The target is an HTH hxlR-type domain-containing protein.

Target sequence: MEQYKRKEDCPLTFALTLIGSKWRLPIIWALWNGKILRYNELKRRIDGITNMVLSQSLREMENQGLILRKQYMEIPPRVEYSLTKDGEALIPSLESLAKWGKAMQNK

Starting minibinder sequence: SEEDEEEWDKDDLRVNIEMLLEDLEKKAKKSKSPKAKKLLKAIKRIRKKLKAGEDLKKVYLKAFKVGKKVEKMVEEEKNQ

All structures and binding effects described here are computed, not measured, so read them as predictions.

## Mutant 1: positions 61 and 71

Together, L61F and E71Y are predicted to be neutral, and the starting design remains the baseline. Both sit on the binder's fourth helix. Phe61 rests against the target's Ile75 as leucine did, while Tyr71 makes fuller contact with the target's Met73 than glutamate did. Aromatic rings are reasonable partners for these nonpolar side chains, but the extra bulk brings no net computed gain.

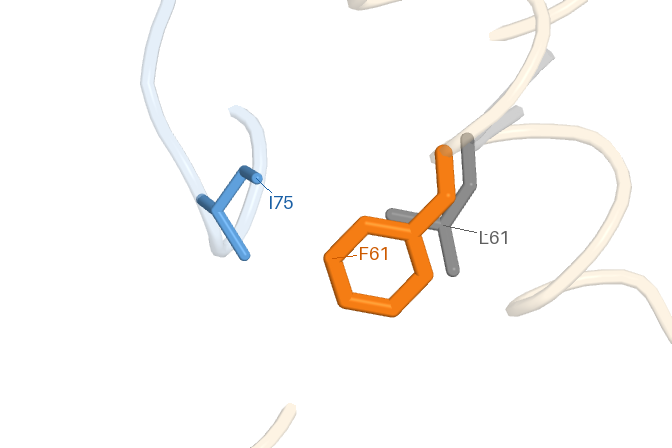
L61F beside the target's Ile75, with the old side chain in gray, the new one in orange and the target in blue. Each close-up shows one of several predicted models, with close polar atoms joined by dashes; the text goes by what most predictions agree on, which may be fewer bonds.

## Mutant 2: positions 19 and 60

M19D with Y60I is strongly disfavored by the calculation. In the baseline, Met19 on helix 2 lies against the target's Arg59 and Arg69. Tyr60 on helix 4 hydrogen-bonds to the backbone of the target's Glu74 and touches Pro77. Isoleucine cannot make that bond, and aspartate, though complementary in charge to arginine, lacks methionine's reach. Either loss could matter, but the mutant cannot be placed reliably on the target.

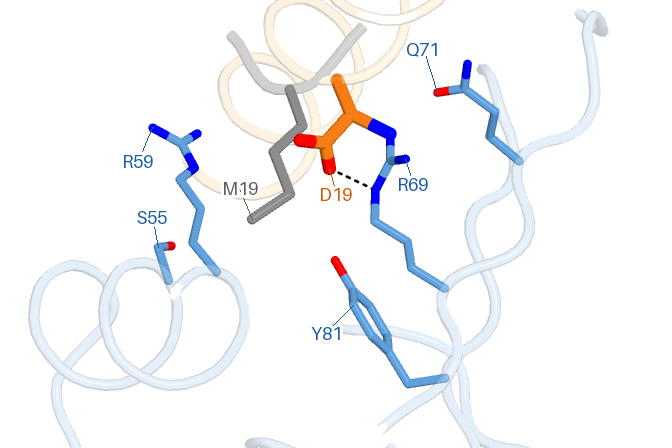
M19D among target residues Ser55, Arg59, Arg69, Gln71 and Tyr81.

## Mutant 3: positions 16 and 20

With N16M and L20Y, predicted affinity is lower. On helix 2 of the baseline, Asn16 meets the target's Val79, and Leu20 sits against its Gln71 and Met73. Both replacements are larger, so crowding is possible, although the modeled complex is too uncertain to show it.

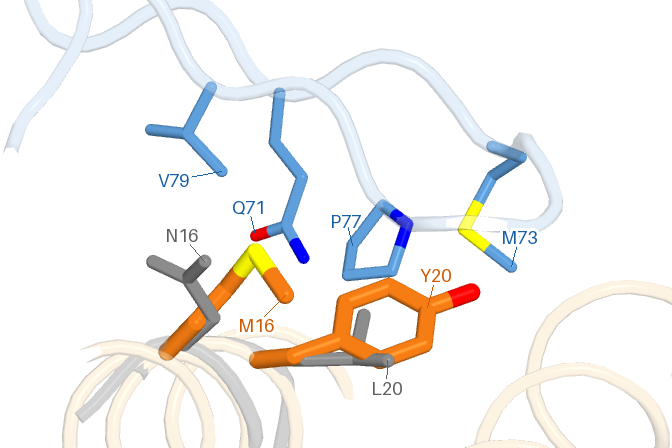
N16M and L20Y overlaid on the baseline pose, near target residues Gln71, Met73, Pro77 and Val79.

## Mutant 4: positions 19 and 20

The pair M19K and L20V is predicted to be deleterious. No dependable binding mode emerges, so we must reason from the baseline. Lysine would bring a positive charge toward the target's Arg59 and Arg69, and valine may fall short of Gln71 and Met73, which leucine reaches.

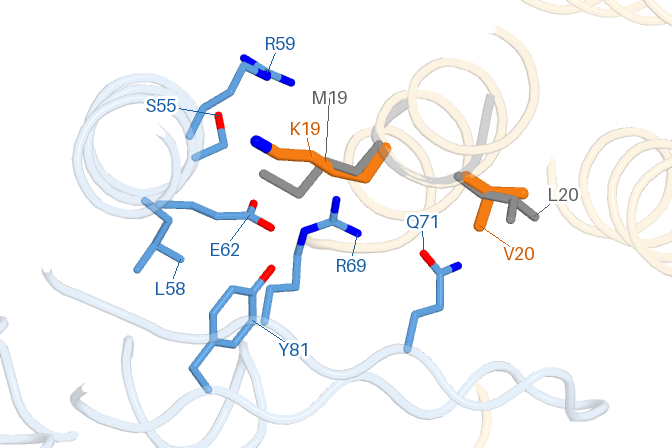
M19K and L20V overlaid on the baseline pose, with target residues including Arg59, Arg69 and Gln71.

## Mutant 5: positions 11 and 12

D11P and D12N, early in helix 2, are favored by the calculation and enter the baseline. Pro11 gives up a hydrogen bond to the target's Asn51 but stays against it and also reaches Tyr39. Asn12 keeps contact with the target's Tyr39 and adds a hydrogen bond to Tyr81.

The effects spread to helix 1, where the binder's Glu3 and Asp4 now engage the target's Arg38, and Asp4 also meets Pro76. Meanwhile the binder's Leu13, Val15 and Glu18 lose their contacts with the target's Pro77, Ser55 and Arg59, respectively. Neither mutation can take sole credit for this exchange.

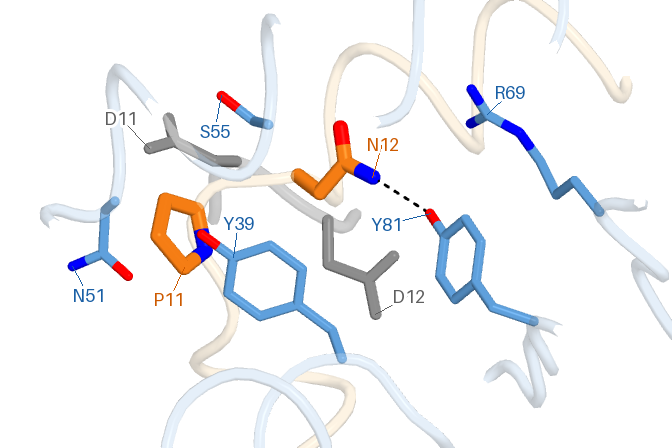
D11P and D12N, with the old binder overlaid on the new pose, near target residues including Tyr39, Asn51 and Tyr81.

## Mutant 6: positions 4, 60 and 61

Combining D4N, Y60A and L61M gives much lower predicted affinity. Uncharged Asn4 loses the salt bridge to the target's Arg38. Ala60 loses the hydrogen bond to the target's Glu74 backbone and only grazes Pro77, and the binder shifts. Met61 still meets the target's Ile75, which makes the other two mutations the likelier causes.

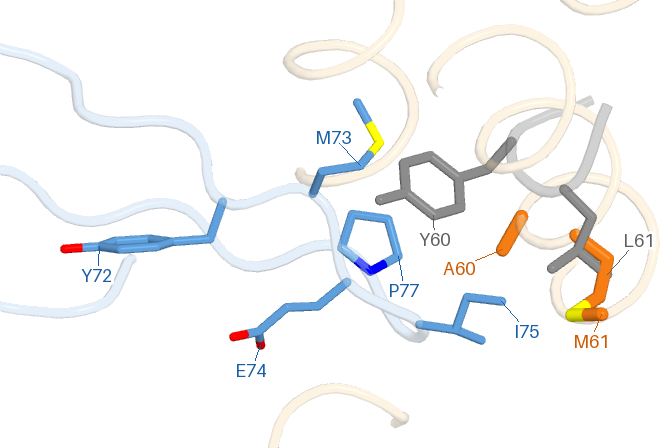
Y60A and L61M beside target residues Tyr72 to Ile75 and Pro77.

## Mutant 7: positions 4 and 10

D4E plus K10P is disfavored by the calculation. Glu4 stays against the target's Pro76 but loses the Arg38 salt bridge, so keeping a charge does not guarantee keeping its partner. Pro10 gives up lysine's contact with the target's Tyr39. The binder's Pro11 also leaves Tyr39, and Asn12 loses its bond to the target's Tyr81, perhaps because consecutive prolines distort the start of helix 2.

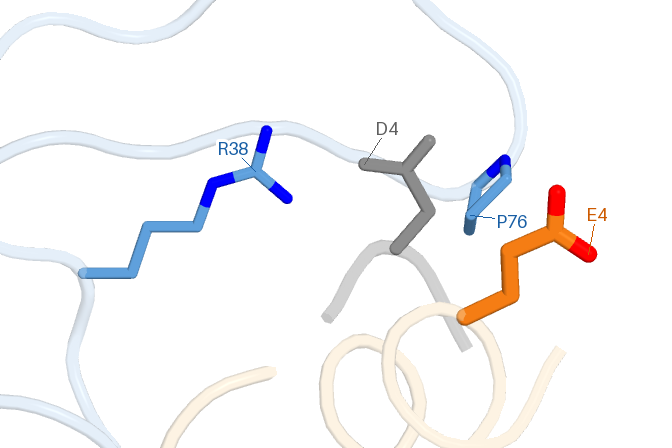
D4E with the target's Arg38 and Pro76.

## Mutant 8: positions 3 and 60

E3D with Y60K is predicted to be strongly deleterious. The baseline's Glu3 forms a salt bridge with the target's Arg38, though it also lies near the like-charged Glu41. Aspartate would shorten that reach, while lysine would remove the ring that lies on the target's Glu74 and Pro77. Losing Tyr60 is again a plausible cause, but there is no trustworthy pose to inspect.

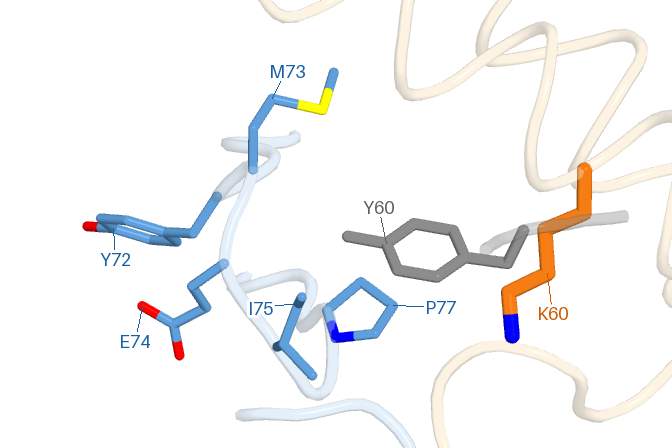
Y60K near target residues including Glu74 and Pro77.

## Mutant 9: positions 7, 64 and 71

For E7W, F64M and E71S, predicted affinity falls sharply. Trp7 lies against the target's Pro76 and Pro77 but gives up a salt bridge to Arg38. Its helix 1 neighbors lose theirs too: Glu3 and Asp4 with the target's Arg38, and Glu6 with Arg44. On helix 4, Met64 keeps phenylalanine's partners, while Ser71 hardly reaches the target's Met73. The lost charge pairing seems the likeliest explanation.

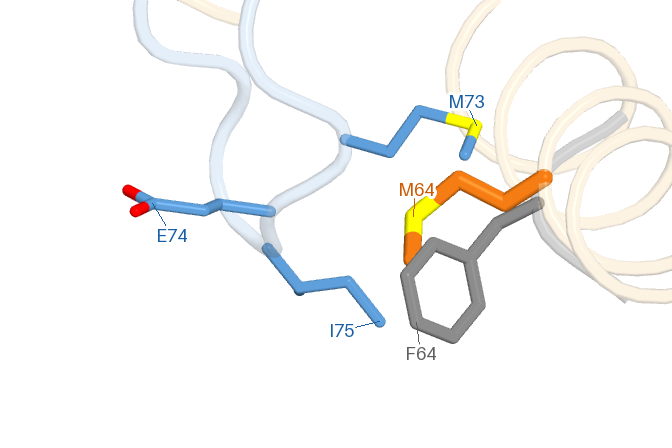
F64M against target residues Met73, Glu74 and Ile75.

## Mutant 10: positions 11, 15 and 64

P11D, V15F and F64V are predicted to be beneficial, and all three join Asn12 in the baseline. Val15 only brushed the target's Arg59 and Arg69, whereas Phe15 settles against its Tyr39, Ser55 and Leu58, a largely nonpolar patch that suits a ring. The restored Asp11 recovers its hydrogen bond to the target's Asn51, and the binder's Glu18 regains its salt bridge to Arg59.

In exchange, Val64 keeps the target's Met73 but leaves Glu74 and Ile75, and Asn12 loses its bond to Tyr81. Phe15 is an appealing explanation for the gain, though it is not tested alone.

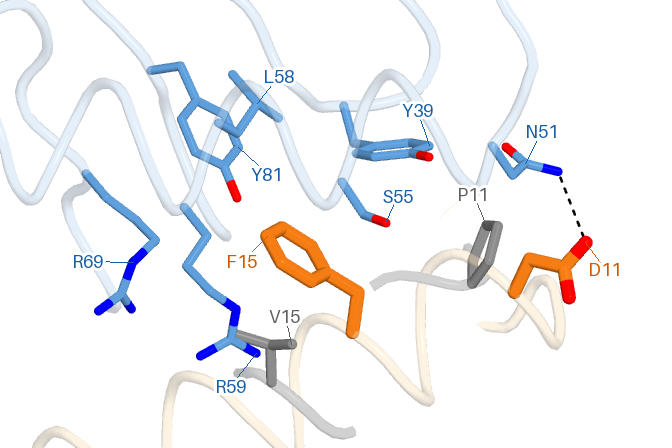
V15F and P11D with target residues including Tyr39, Asn51, Ser55 and Leu58.

## Mutant 11: positions 11 and 13

D11E and L13Q lower the predicted affinity. Glu11 still touches the target's Asn51 but no longer hydrogen-bonds to it, suggesting that the extra methylene misplaces the carboxylate. Gln13 loses leucine's slight contact with the target's Pro77. Farther away, the backbone hydrogen bond between the binder's Glu6 and the target's Asn40 also disappears.

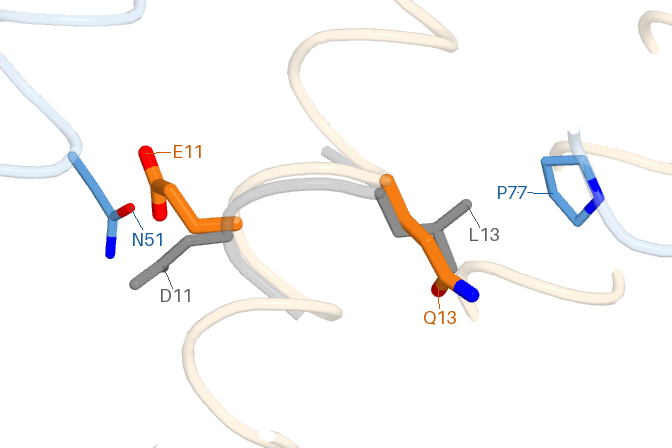
D11E and L13Q with the target's Asn51 and Pro77.

## Mutant 12: positions 19 and 67

M19W with G67L is heavily disfavored by the calculation. In the baseline, Met19 leans on the target's Arg69, and Gly67 on helix 4 just skims its Met73. A rigid indole may not fit where flexible methionine does, and there may be little room for a side chain at position 67. Without a reliable complex, both ideas remain conjecture.

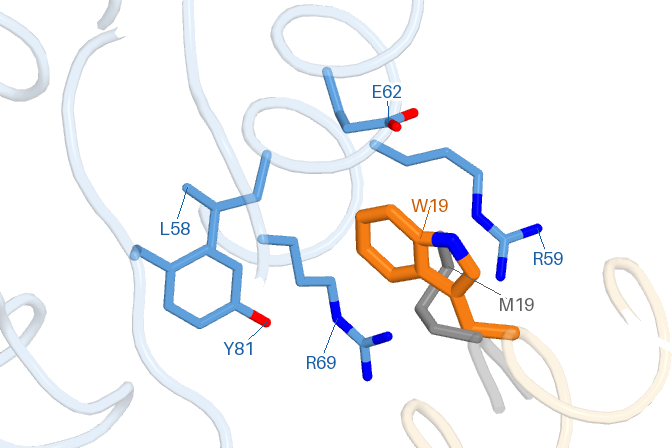
M19W among target residues Leu58, Arg59, Glu62, Arg69 and Tyr81.

## Mutant 13: positions 4, 60 and 68

D4I, Y60V and K68W are predicted to be highly deleterious. Ile4 loses contact with the target's Pro76, while Val60 loses the bond to the Glu74 backbone and scarcely reaches Pro77. Trp68 on helix 4 adds a hydrogen bond to the target's Met73 backbone and lies against Met73 and Ile75. These new contacts apparently cannot offset the losses, which once more include Tyr60.

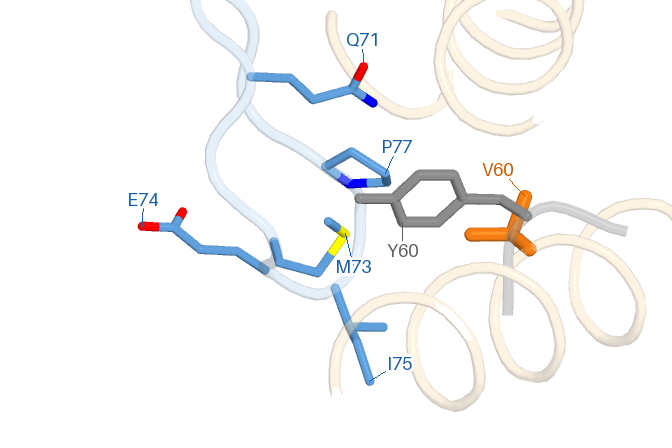
Y60V beside target residues including Met73, Glu74 and Pro77.

## Mutant 14: positions 12 and 46

With N12F and I46V, predicted affinity is higher, and this mutant becomes the baseline. Phe12 keeps the contact with the target's Tyr39 and extends to Val79, placing a second ring beside the tyrosine that the binder's Phe15 already touches. Position 46 on helix 3 has no lasting target contact before or after. Added nonpolar contact from Phe12 is therefore the likelier cause, although an indirect effect of Val46 cannot be excluded.

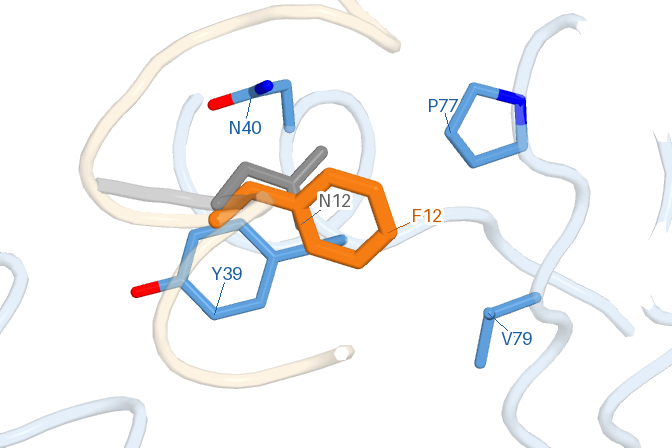
N12F with target residues Tyr39, Asn40, Pro77 and Val79.

## Mutant 15: positions 9 and 22

D9H plus E22S is strongly disfavored by the calculation. Asp9, in the loop before helix 2, had only a glancing contact with the target's Asn40, and histidine makes no stable one. Ser22 removes a salt bridge from helix 2 to the target's Arg59. The binder shifts, gaining hydrogen bonds through Asn16 but losing the links from Glu6 and Asp11 to the target's Arg44 and Asn51. Glu22 may help hold the helix in register.

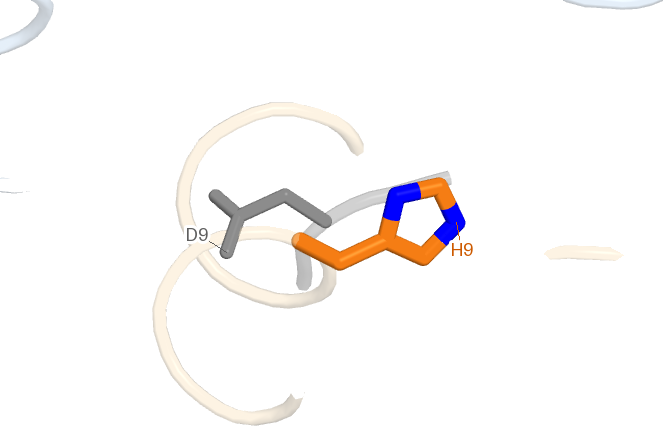
D9H, with the old binder overlaid on the new pose and no target residue near enough to draw.

## Mutant 16: positions 6, 7 and 23

E6Q, E7W and D23Y give far lower predicted affinity. Each removes a salt bridge, to the target's Arg44, Arg38 and Arg69, respectively. Gln6 still hydrogen-bonds to the target's Asn40, and Trp7 spreads over its Ile75, Pro76 and Pro77, but Tyr23 finds no steady partner. The binder's Asp11 and Phe12 also lose the target's Asn51 and Val79. As in mutant 9, nonpolar contact seems a poor substitute for charge pairing here.

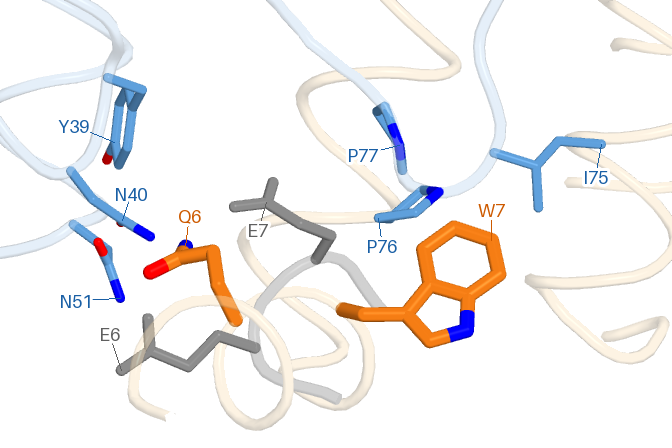
E7W and E6Q, with the old binder overlaid on the new pose, near target residues including Asn40, Ile75, Pro76 and Pro77.

## Mutant 17: positions 18 and 23

The helix 2 pair E18R and D23A is predicted to be strongly deleterious. Arg18 replaces a salt bridge to the target's Arg59 with a nearby positive charge, and Ala23 abandons the bridge to its Arg69. Repulsion and lost attraction probably combine. Other contacts go too, including that between the binder's Phe15 and the target's Tyr39.

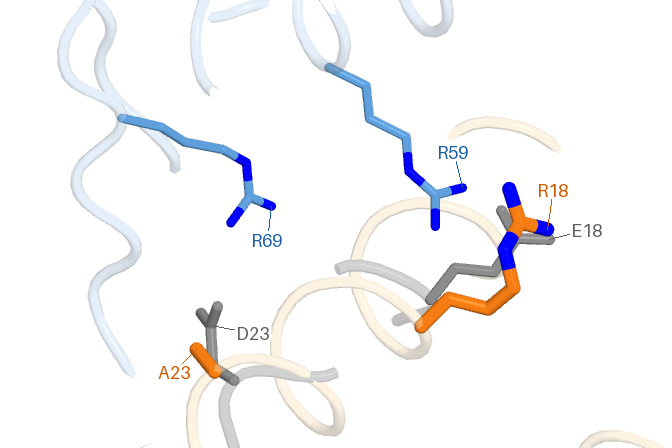
E18R and D23A with the target's Arg59 and Arg69.

## Mutant 18: positions 6, 8 and 20

E6K, W8V and L20S cause a large drop in predicted affinity. The mutant's placement is uncertain, but the baseline suggests reasons. Lys6 would face the target's Arg44 with a like charge. Val8 would cover less of the target's Ile75, Pro76 and Pro77 than tryptophan, and Ser20 would offer little surface to its Gln71 and Met73.

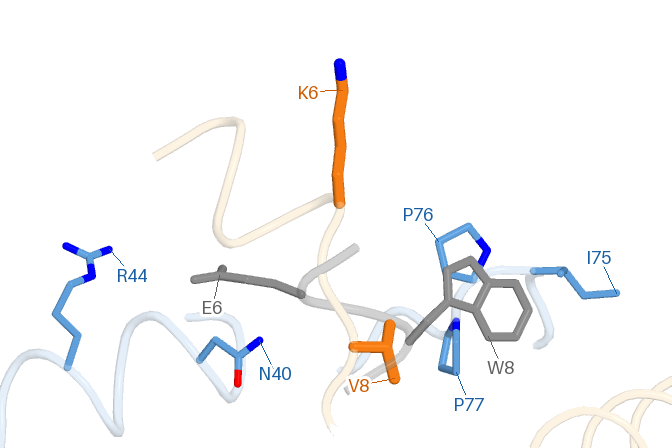
W8V and E6K with target residues Asn40, Arg44, Ile75, Pro76 and Pro77.

## What the target wants

The best design is mutant 14, whose predicted affinity is far higher than that of the start. Its net mutations are D12F, V15F, I46V and F64V.

Final sequence: SEEDEEEWDKDFLRFNIEMLLEDLEKKAKKSKSPKAKKLLKAIKRVRKKLKAGEDLKKVYLKAVKVGKKVEKMVEEEKNQ

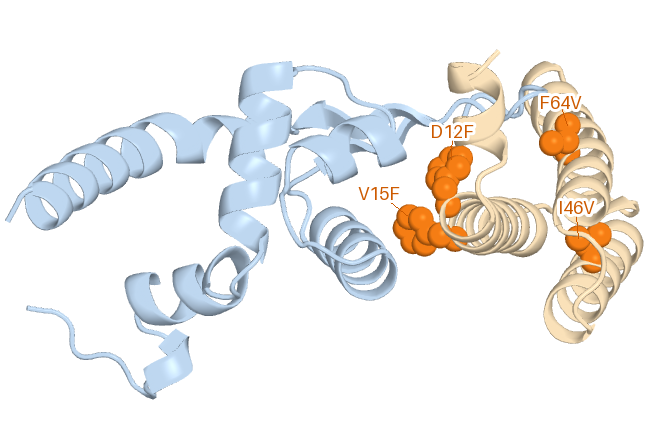
The final complex, with the target in pale blue, the binder in pale orange and side chains that differ from the start as orange spheres.

Because mutations come in groups, preferences at single positions are inferences. The predictions favor aromatic rings at binder positions 12 and 15, covering the target's Tyr39, Leu58 and Val79. They also favor acids facing the target's arginines: Glu6 for Arg44, Glu7 for Arg38, Glu18 and Glu22 for Arg59, and Asp23 for Arg69. At binder position 11, aspartate supplies a hydrogen bond to the target's Asn51, though proline also appears in a favored mutant.

Along the target's loop from Met73 to Pro77, the calculations favor keeping the binder's Trp8 and especially Tyr60, which offers both a ring and a hydrogen bond to the backbone. Every mutant lacking that tyrosine is strongly disfavored. Medium-sized nonpolar side chains are preferred at the binder's Met19 and Leu20, while positions 61 and 64 appear more tolerant.

The predictions argue against replacing Tyr60, placing charge or great bulk at position 19, bringing positive charges toward the target's arginines, and trading salt bridges for extra nonpolar contact.